The binder covered a patch of Immunity protein 22, from Flavobacteriaceae, where strands bearing aromatic and acidic side chains were surrounded by loops rich in glutamate and aspartate. Every structure and outcome described here was predicted by a model, and none was checked by experiment.

Target sequence: MNYNWDNINWIFKPDGSLRDIYIQETSLTDWEKVIDILNSEYNVSYFSENKINKKEVFEYLQDETGEIECKAVSININNVYINCHFFSIEQIEFDIDPREVNSVLEVDTILSFMTTLSSKLKKEIILTEESDENFPLIKINVDEKIFTIVTEKEANDYYSEM

Starting sequence of the 89-residue binder: DKQLKKIKQLIKEGDEGFEKRKDDPKLKKPKEAYLKVKKEAEKFLDKYGDVDVEELEKKDPEETKEFLRQYAYELGKLQRKFERLDAFQ

The predicted pose of the binder on its target:
Amino acid sequence: MNYNWDNINWIFKPDGSLRDIYIQETSLTDWEKVIDILNSEYNVSYFSENKINKKEVFEYLQDETGEIECKAVSININNVYINCHFFSIEQIEFDIDPREVNSVLEVDTILSFMTTLSSKLKKEIILTEESDENFPLIKINVDEKIFTIVTEKEANDYYSEM
Amino acid sequence: DKQLKKIKQLIKEGDEGFEKRKDDPKLKKPKEAYLKVKKEAEKFLDKYGDVDVEELEKKDPEETKEFLRQYAYELGKLQRKFERLDAFQ
Repeated sequence: MNYNWDNINWIFKPDGSLRDIYIQETSLTDWEKVIDILNSEYNVSYFSENKINKKEVFEYLQDETGEIECKAVSININNVYINCHFFSIEQIEFDIDPREVNSVLEVDTILSFMTTLSSKLKKEIILTEESDENFPLIKINVDEKIFTIVTEKEANDYYSEM
Repeated sequence: DKQLKKIKQLIKEGDEGFEKRKDDPKLKKPKEAYLKVKKEAEKFLDKYGDVDVEELEKKDPEETKEFLRQYAYELGKLQRKFERLDAFQ
């Protein structure tokens, strides 16, 4: 990976907001793969359980009433908490709290998680500012051999034009 | 209908919540994130206006499915921003 703490920490400076992680253009098949990976390879918290109930999540993702309770999953990797939200079939979304990212070790944890998912789904995964899915700060696509980190200057130039 | 009213209620609560704390610098970025989610929720409200869901279902069942899926999406996104607003107190 072509990064160190000095050139990447600006992405994770606490500012009151989260950082979002997105996989776009997903399907129920992609969701099934993600849920299986989370259950088999990671320490998850789903309600009071340590396994995600795949059937319940699929019922929620396909809910046409808006009345089924929305459940999030917390993934704990070495005290970095990545939260998975079931908002849409066509987009897989996580978030993290940058207050938990205090060294390159936590960054490695997050990027390894993203890399695992990109590899298994054969899709691009991005990390962004909270609710800013159209501007990747970090982009990983294992199949395309893409790993890019936007520089702080490039990000500042983009946001100043908004 | 009740879905559109719920979204409007959440937007009102969000706007009031951030207005009460407009001078807290820790909420500057959370407010920016909320406004992005609000903007998308407002597009949903504009698209469907004052739609009667029962009449839409009779006329266009596939559009009704899309309406309810978009409603669930916007509801979830707004609710997540309220969890964040409460966490900063």

The binder's fourth helix lay across the strands, where its Y73, K77 and R80 met the target's F87, E93, H85 and D95. Further along, binder K81 paired with target E130 and binder R84 rested on target L18. The second helix reached the target's loops at D15 to S17 and E130 to D132, while the first helix and the early part of the fourth met the loop from E64 to E67. Each variant was compared with the parent, the best design up to that point.

The first variant combined K to R at position 36, R to G at position 69 and K to V at position 77, and it underperformed the parent in silico by a wide margin. Binder R36 kept the salt bridge to target D132, and binder G69 formed a backbone hydrogen bond with target E64, but the whole binder shifted. Valine at 77 still touched target F87 but could not pair with E93, a plausible cost on such an acidic surface.

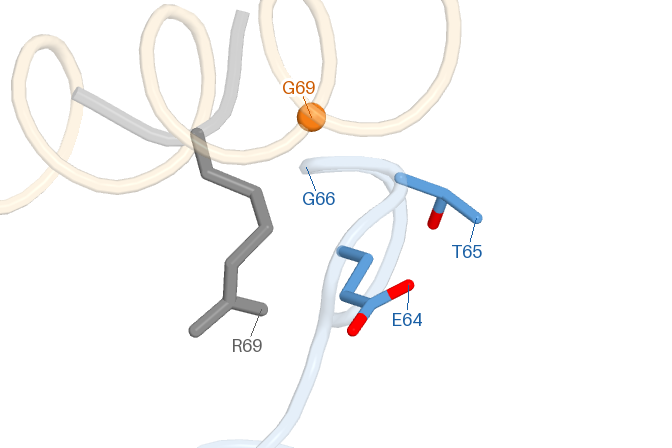
R to G at position 69 near target E64, T65 and G66, with the old binder laid onto the new pose, the old side chain gray, the new one orange and target residues blue. Dashes in these pictures mark polar contacts in a single prediction; the text goes by what most predictions agree on, which may be fewer bonds.

With A to E at position 33 and R to Y at position 80, the next variant badly underperformed in silico. It could not be placed reliably on the target. Binder A33 had sat against target E130, where a glutamate might be repelled, and binder R80 had paired with target D95. This variant alone could not separate the two.

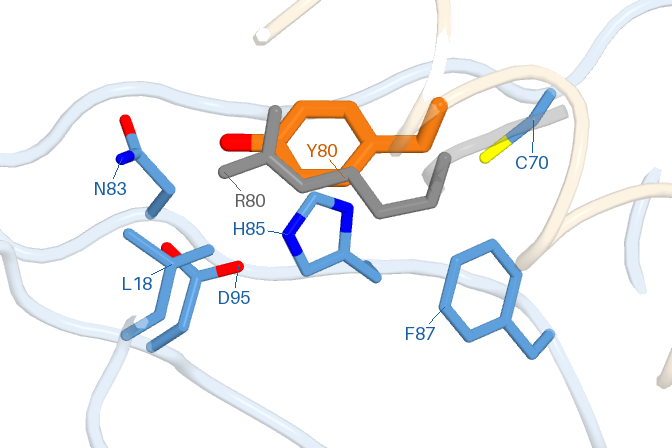
R to Y at position 80, with target L18, H85, F87 and D95.

R to K at position 80 and R to Q at position 84 together underperformed in silico. Binder K80 formed salt bridges with target D20, E93 and D95, and binder Q84 hydrogen-bonded to target E130. The arginines' hydrogen bonds to target H85 and the G16 backbone disappeared, however, and extra charge pairing evidently did not suffice.

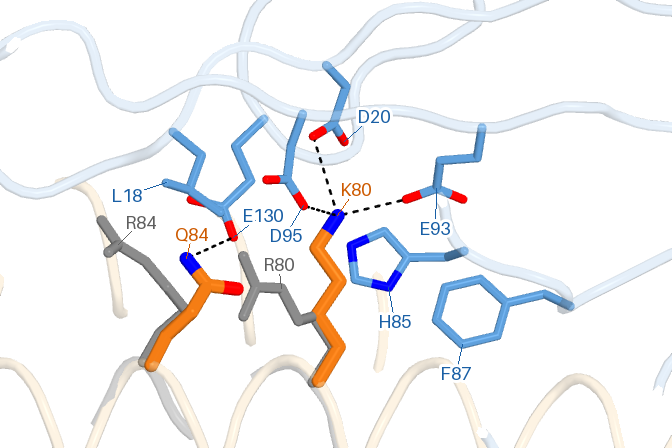
R to K at position 80 and R to Q at position 84, with target L18, D20, H85, E93, D95 and E130.

A variant carrying R to K at position 69, E to H at position 74 and R to Y at position 80 outperformed the parent in silico, and all three edits were carried forward. Binder K69 reached target E90 in a new salt bridge, while binder H74 made no lasting contact. Binder Y80 lay against target L18, H85 and F87 and hydrogen-bonded to H85 and D95. A ring tipped with a hydroxyl seemed well suited to this partly nonpolar, partly polar site, though the credit was shared. Its acceptance here also cast suspicion on the earlier glutamate at binder position 33.

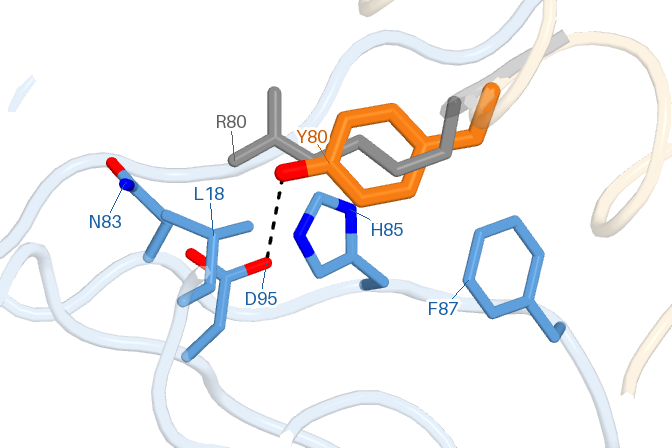
R to Y at position 80, with target L18, N83, H85, F87 and D95.

Next came K to Y at position 69, K to H at position 77 and Y to L at position 80, which severely underperformed the new parent in silico. No dependable complex emerged. The edits removed the lysines that had paired with target E90 and E93, and leucine could not supply the tyrosine's hydrogen bonds, so any of them might have contributed.

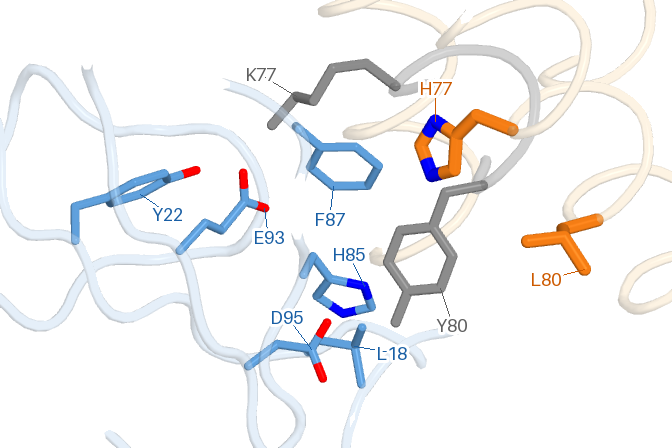
Y to L at position 80 and K to H at position 77, laid onto the earlier design's pose, with target L18, H85, F87, E93 and D95.

L to F at position 68, L to E at position 75 and G to A at position 76 roughly matched the parent in silico and were not kept. Binder F68 leaned on target E64 as the leucine had. Binder E75 lost touch with target G66, while binder A76 gained contact with F87. These small changes either mattered little or cancelled out.

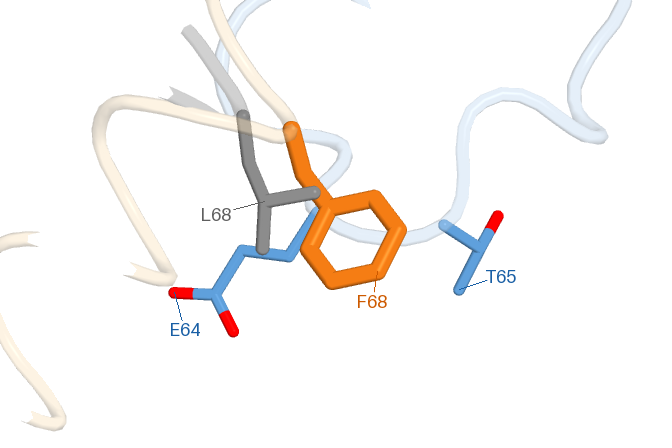
L to F at position 68, with target E64 and T65.

The pairing of P to Q at position 30 with R to Y at position 84 underperformed in silico. Both new side chains hydrogen-bonded to the backbone of target G16, and binder Y84 stayed against target L18, so the contacts offered little explanation. Losing the proline's close fit or the arginine's charge may have mattered.

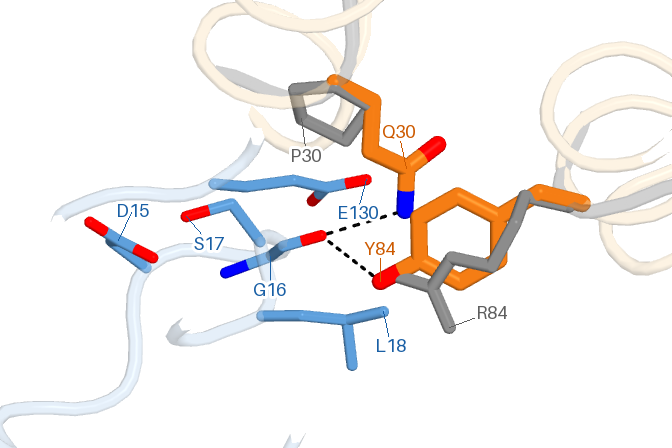
R to Y at position 84 and P to Q at position 30, with target G16, S17, L18 and E130.

Three side chains were then shortened, K to G at position 2, K to A at position 29 and R to A at position 84, and the variant underperformed in silico. Binder A29 still touched target D15 but lost the salt bridge to E129, and binder A84 no longer reached target L18. Binder K2 had only grazed target E67. The drop probably reflected lost reach and positive charge.

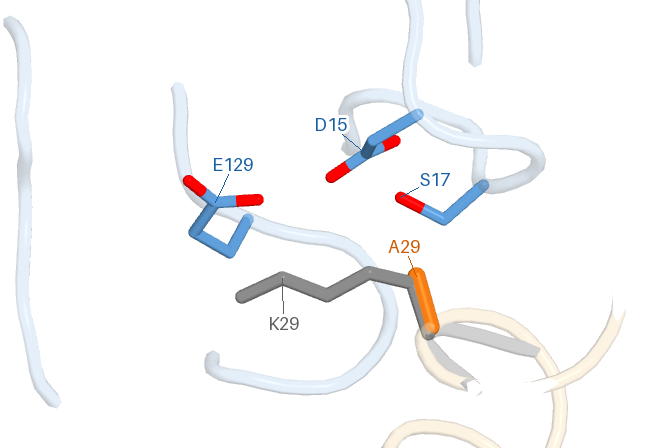
K to A at position 29, with target D15, S17 and E129.

A to K at position 33, Y to N at position 73 and K to N at position 81 made a variant that underperformed heavily in silico. Its position on the target was uncertain. It gave up the ring beside target F87 and S88, along with the lysine that had paired with E130 and hydrogen-bonded to S131. The new binder K33 did not make up for this, and may itself have been too large.

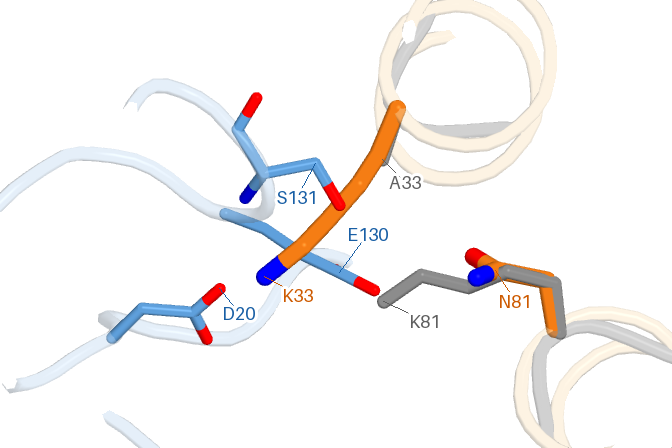
A to K at position 33 and K to N at position 81, laid onto the earlier design's pose, with target D20, E130 and S131.

After K to N at position 29, Y to K at position 71 and K to M at position 81, the design greatly underperformed its parent in silico. Again the model found no convincing arrangement. Binder Y71 had been peripheral, so the likelier cause was removal of the lysines paired with target E129 and E130. Methionine offered similar length but no charge.

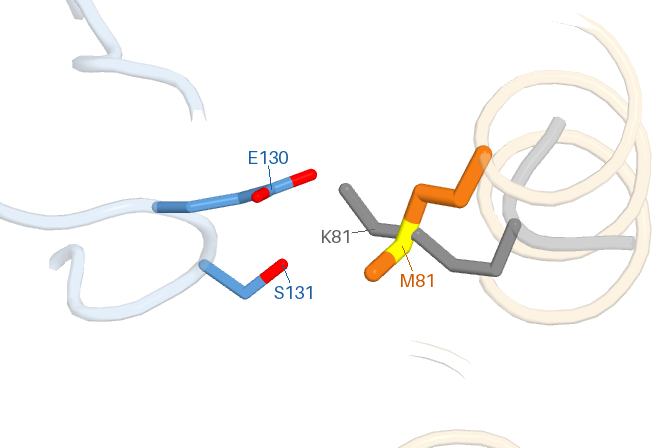
K to M at position 81, with target E130 and S131.

G to N at position 76 with K to H at position 81 underperformed in silico. Binder N76 settled against target C70 and F87, but binder H81 only brushed E130 and lost the hydrogen bond to S131. Binder R84 took over the pairing with E130, while binder K29 let go of E129 and binder Y80 left L18. The shorter, largely neutral histidine seemed a poor substitute for lysine.

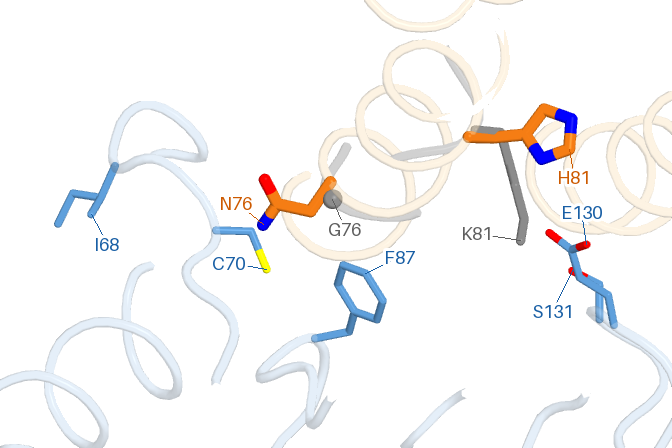
K to H at position 81 and G to N at position 76, with target C70, F87, E130 and S131.

The variant with K to Q at position 65 and Y to F at position 71 came out about level in silico, so the parent stayed. Binder Q65 gained a hydrogen bond to target E64, and binder F71 skimmed that loop just as the tyrosine had, suggesting that the hydroxyl had done little.

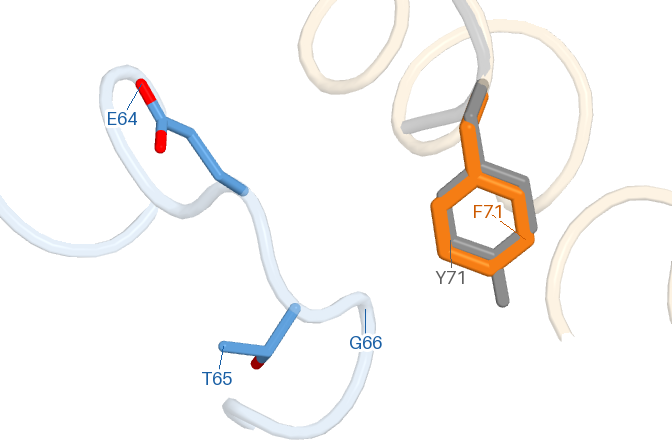
Y to F at position 71, with target E64, T65 and G66.

Y to R at position 71 and A to Q at position 72 outperformed the parent in silico, and this variant replaced it. Both original residues had made only glancing contact. Binder R71 now hydrogen-bonded to the backbone of target E64, and binder Q72 lay against target Y60 and hydrogen-bonded to its backbone. Binder Q3 also met target G66, although contacts from binder Y73 to S88 and binder L75 to G66 were lost. Long, flexible donors apparently suited the exposed backbone here, but neither edit was tried alone.

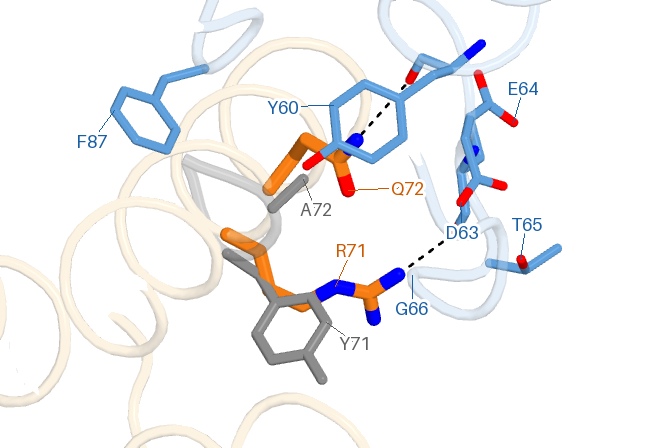
Y to R at position 71 and A to Q at position 72, with target Y60, D63, E64, T65 and G66.

Introducing K to Y at position 29 and Q to Y at position 72 left the design sharply underperforming in silico. The complex could no longer be modelled with confidence. The edits removed the charge facing target E129 and the amide bonded to the Y60 backbone, and the stiffer rings may also have fitted poorly.

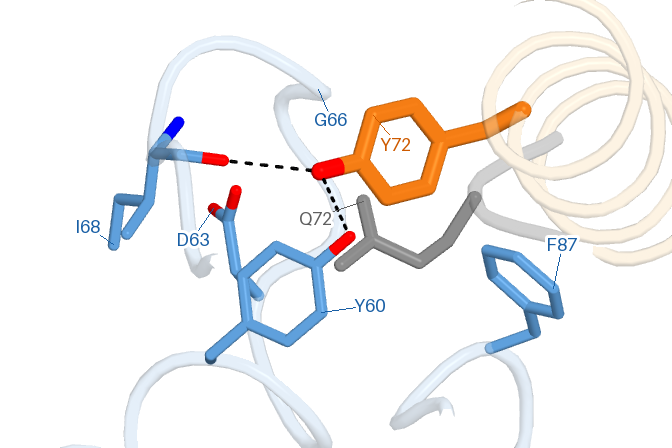
Q to Y at position 72, with target Y60, D63, G66 and F87.

Q to Y at position 3 plus V to S at position 37 also underperformed by a large margin in silico. Binder Y3 stayed against target G66, its hydrogen bond moving from the T65 backbone to that of G66, and binder S37 lost only a faint contact with target S131. These changes did not explain so large a fall; the binder's own helix packing may have suffered.

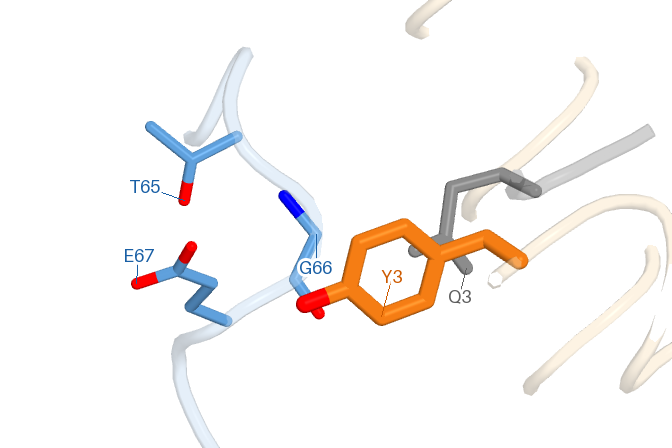
Q to Y at position 3, with target T65, G66 and E67.

K to R at position 29 and Y to F at position 73 performed on a par with the parent in silico and were not adopted. Binder R29 kept the salt bridge to target E129 and added one to D15, while binder F73 lay against target F87 and S88. Preserving the charge and the ring appeared to be enough.

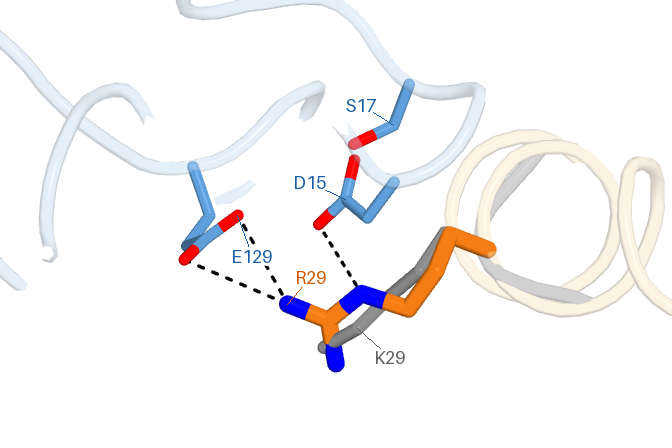
K to R at position 29, with target D15, S17 and E129.

A variant with K to E at position 2, A to I at position 33 and Y to N at position 80 underperformed drastically in silico. It had no trustworthy placement. Each edit was a possible cause: a like charge replaced the partner of target E67, a bulkier residue replaced the alanine beside E130, and asparagine was probably too short to span L18, H85 and F87.

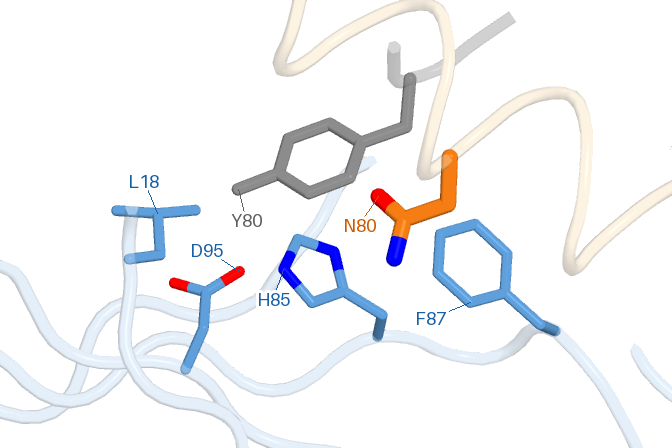
Y to N at position 80, laid onto the earlier design's pose, with target L18, H85, F87 and D95.

The best design overall carried R to K at position 69, Y to R at position 71, A to Q at position 72, E to H at position 74 and R to Y at position 80. It outperformed the start in silico, and its interface was predicted with confidence.

Final sequence: DKQLKKIKQLIKEGDEGFEKRKDDPKLKKPKEAYLKVKKEAEKFLDKYGDVDVEELEKKDPEETKEFLKQRQYHLGKLQYKFERLDAFQ

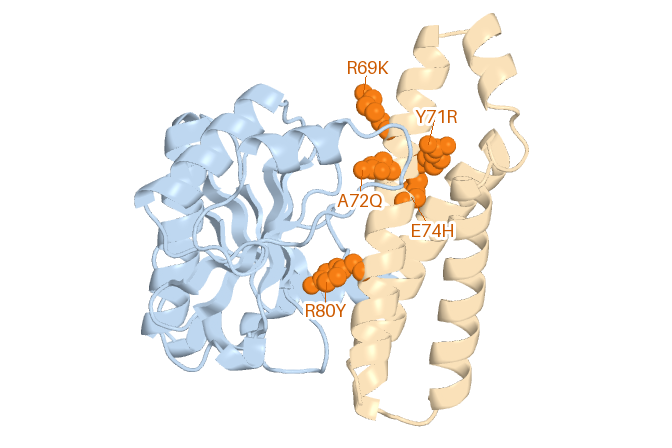
The whole final complex, with the target pale blue, the binder pale orange and side chains that differ from the start as orange spheres.

Although edits always came in groups, the predictions favored a consistent pattern. At the center they favored tyrosine at binder position 80, covering target L18, H85 and F87 while hydrogen-bonding to H85 and D95, and an aromatic ring at 73 beside F87. Around these they favored long, positive side chains at binder positions 29, 69, 77 and 81, facing target E129, E90, E93 and E130 respectively, with arginine at 84 against L18. At the edge, they favored arginine and glutamine at binder positions 71 and 72, bonding to the target backbone at E64 and Y60.

The predictions weighed against removing the charge at binder positions 29, 77 or 81, enlarging the alanine at 33, or putting lysine, leucine or asparagine at 80. Extra hydrogen bonds and salt bridges did not by themselves ensure a better prediction; the favored designs added contacts while keeping the binder's lysines paired with the target's acidic residues.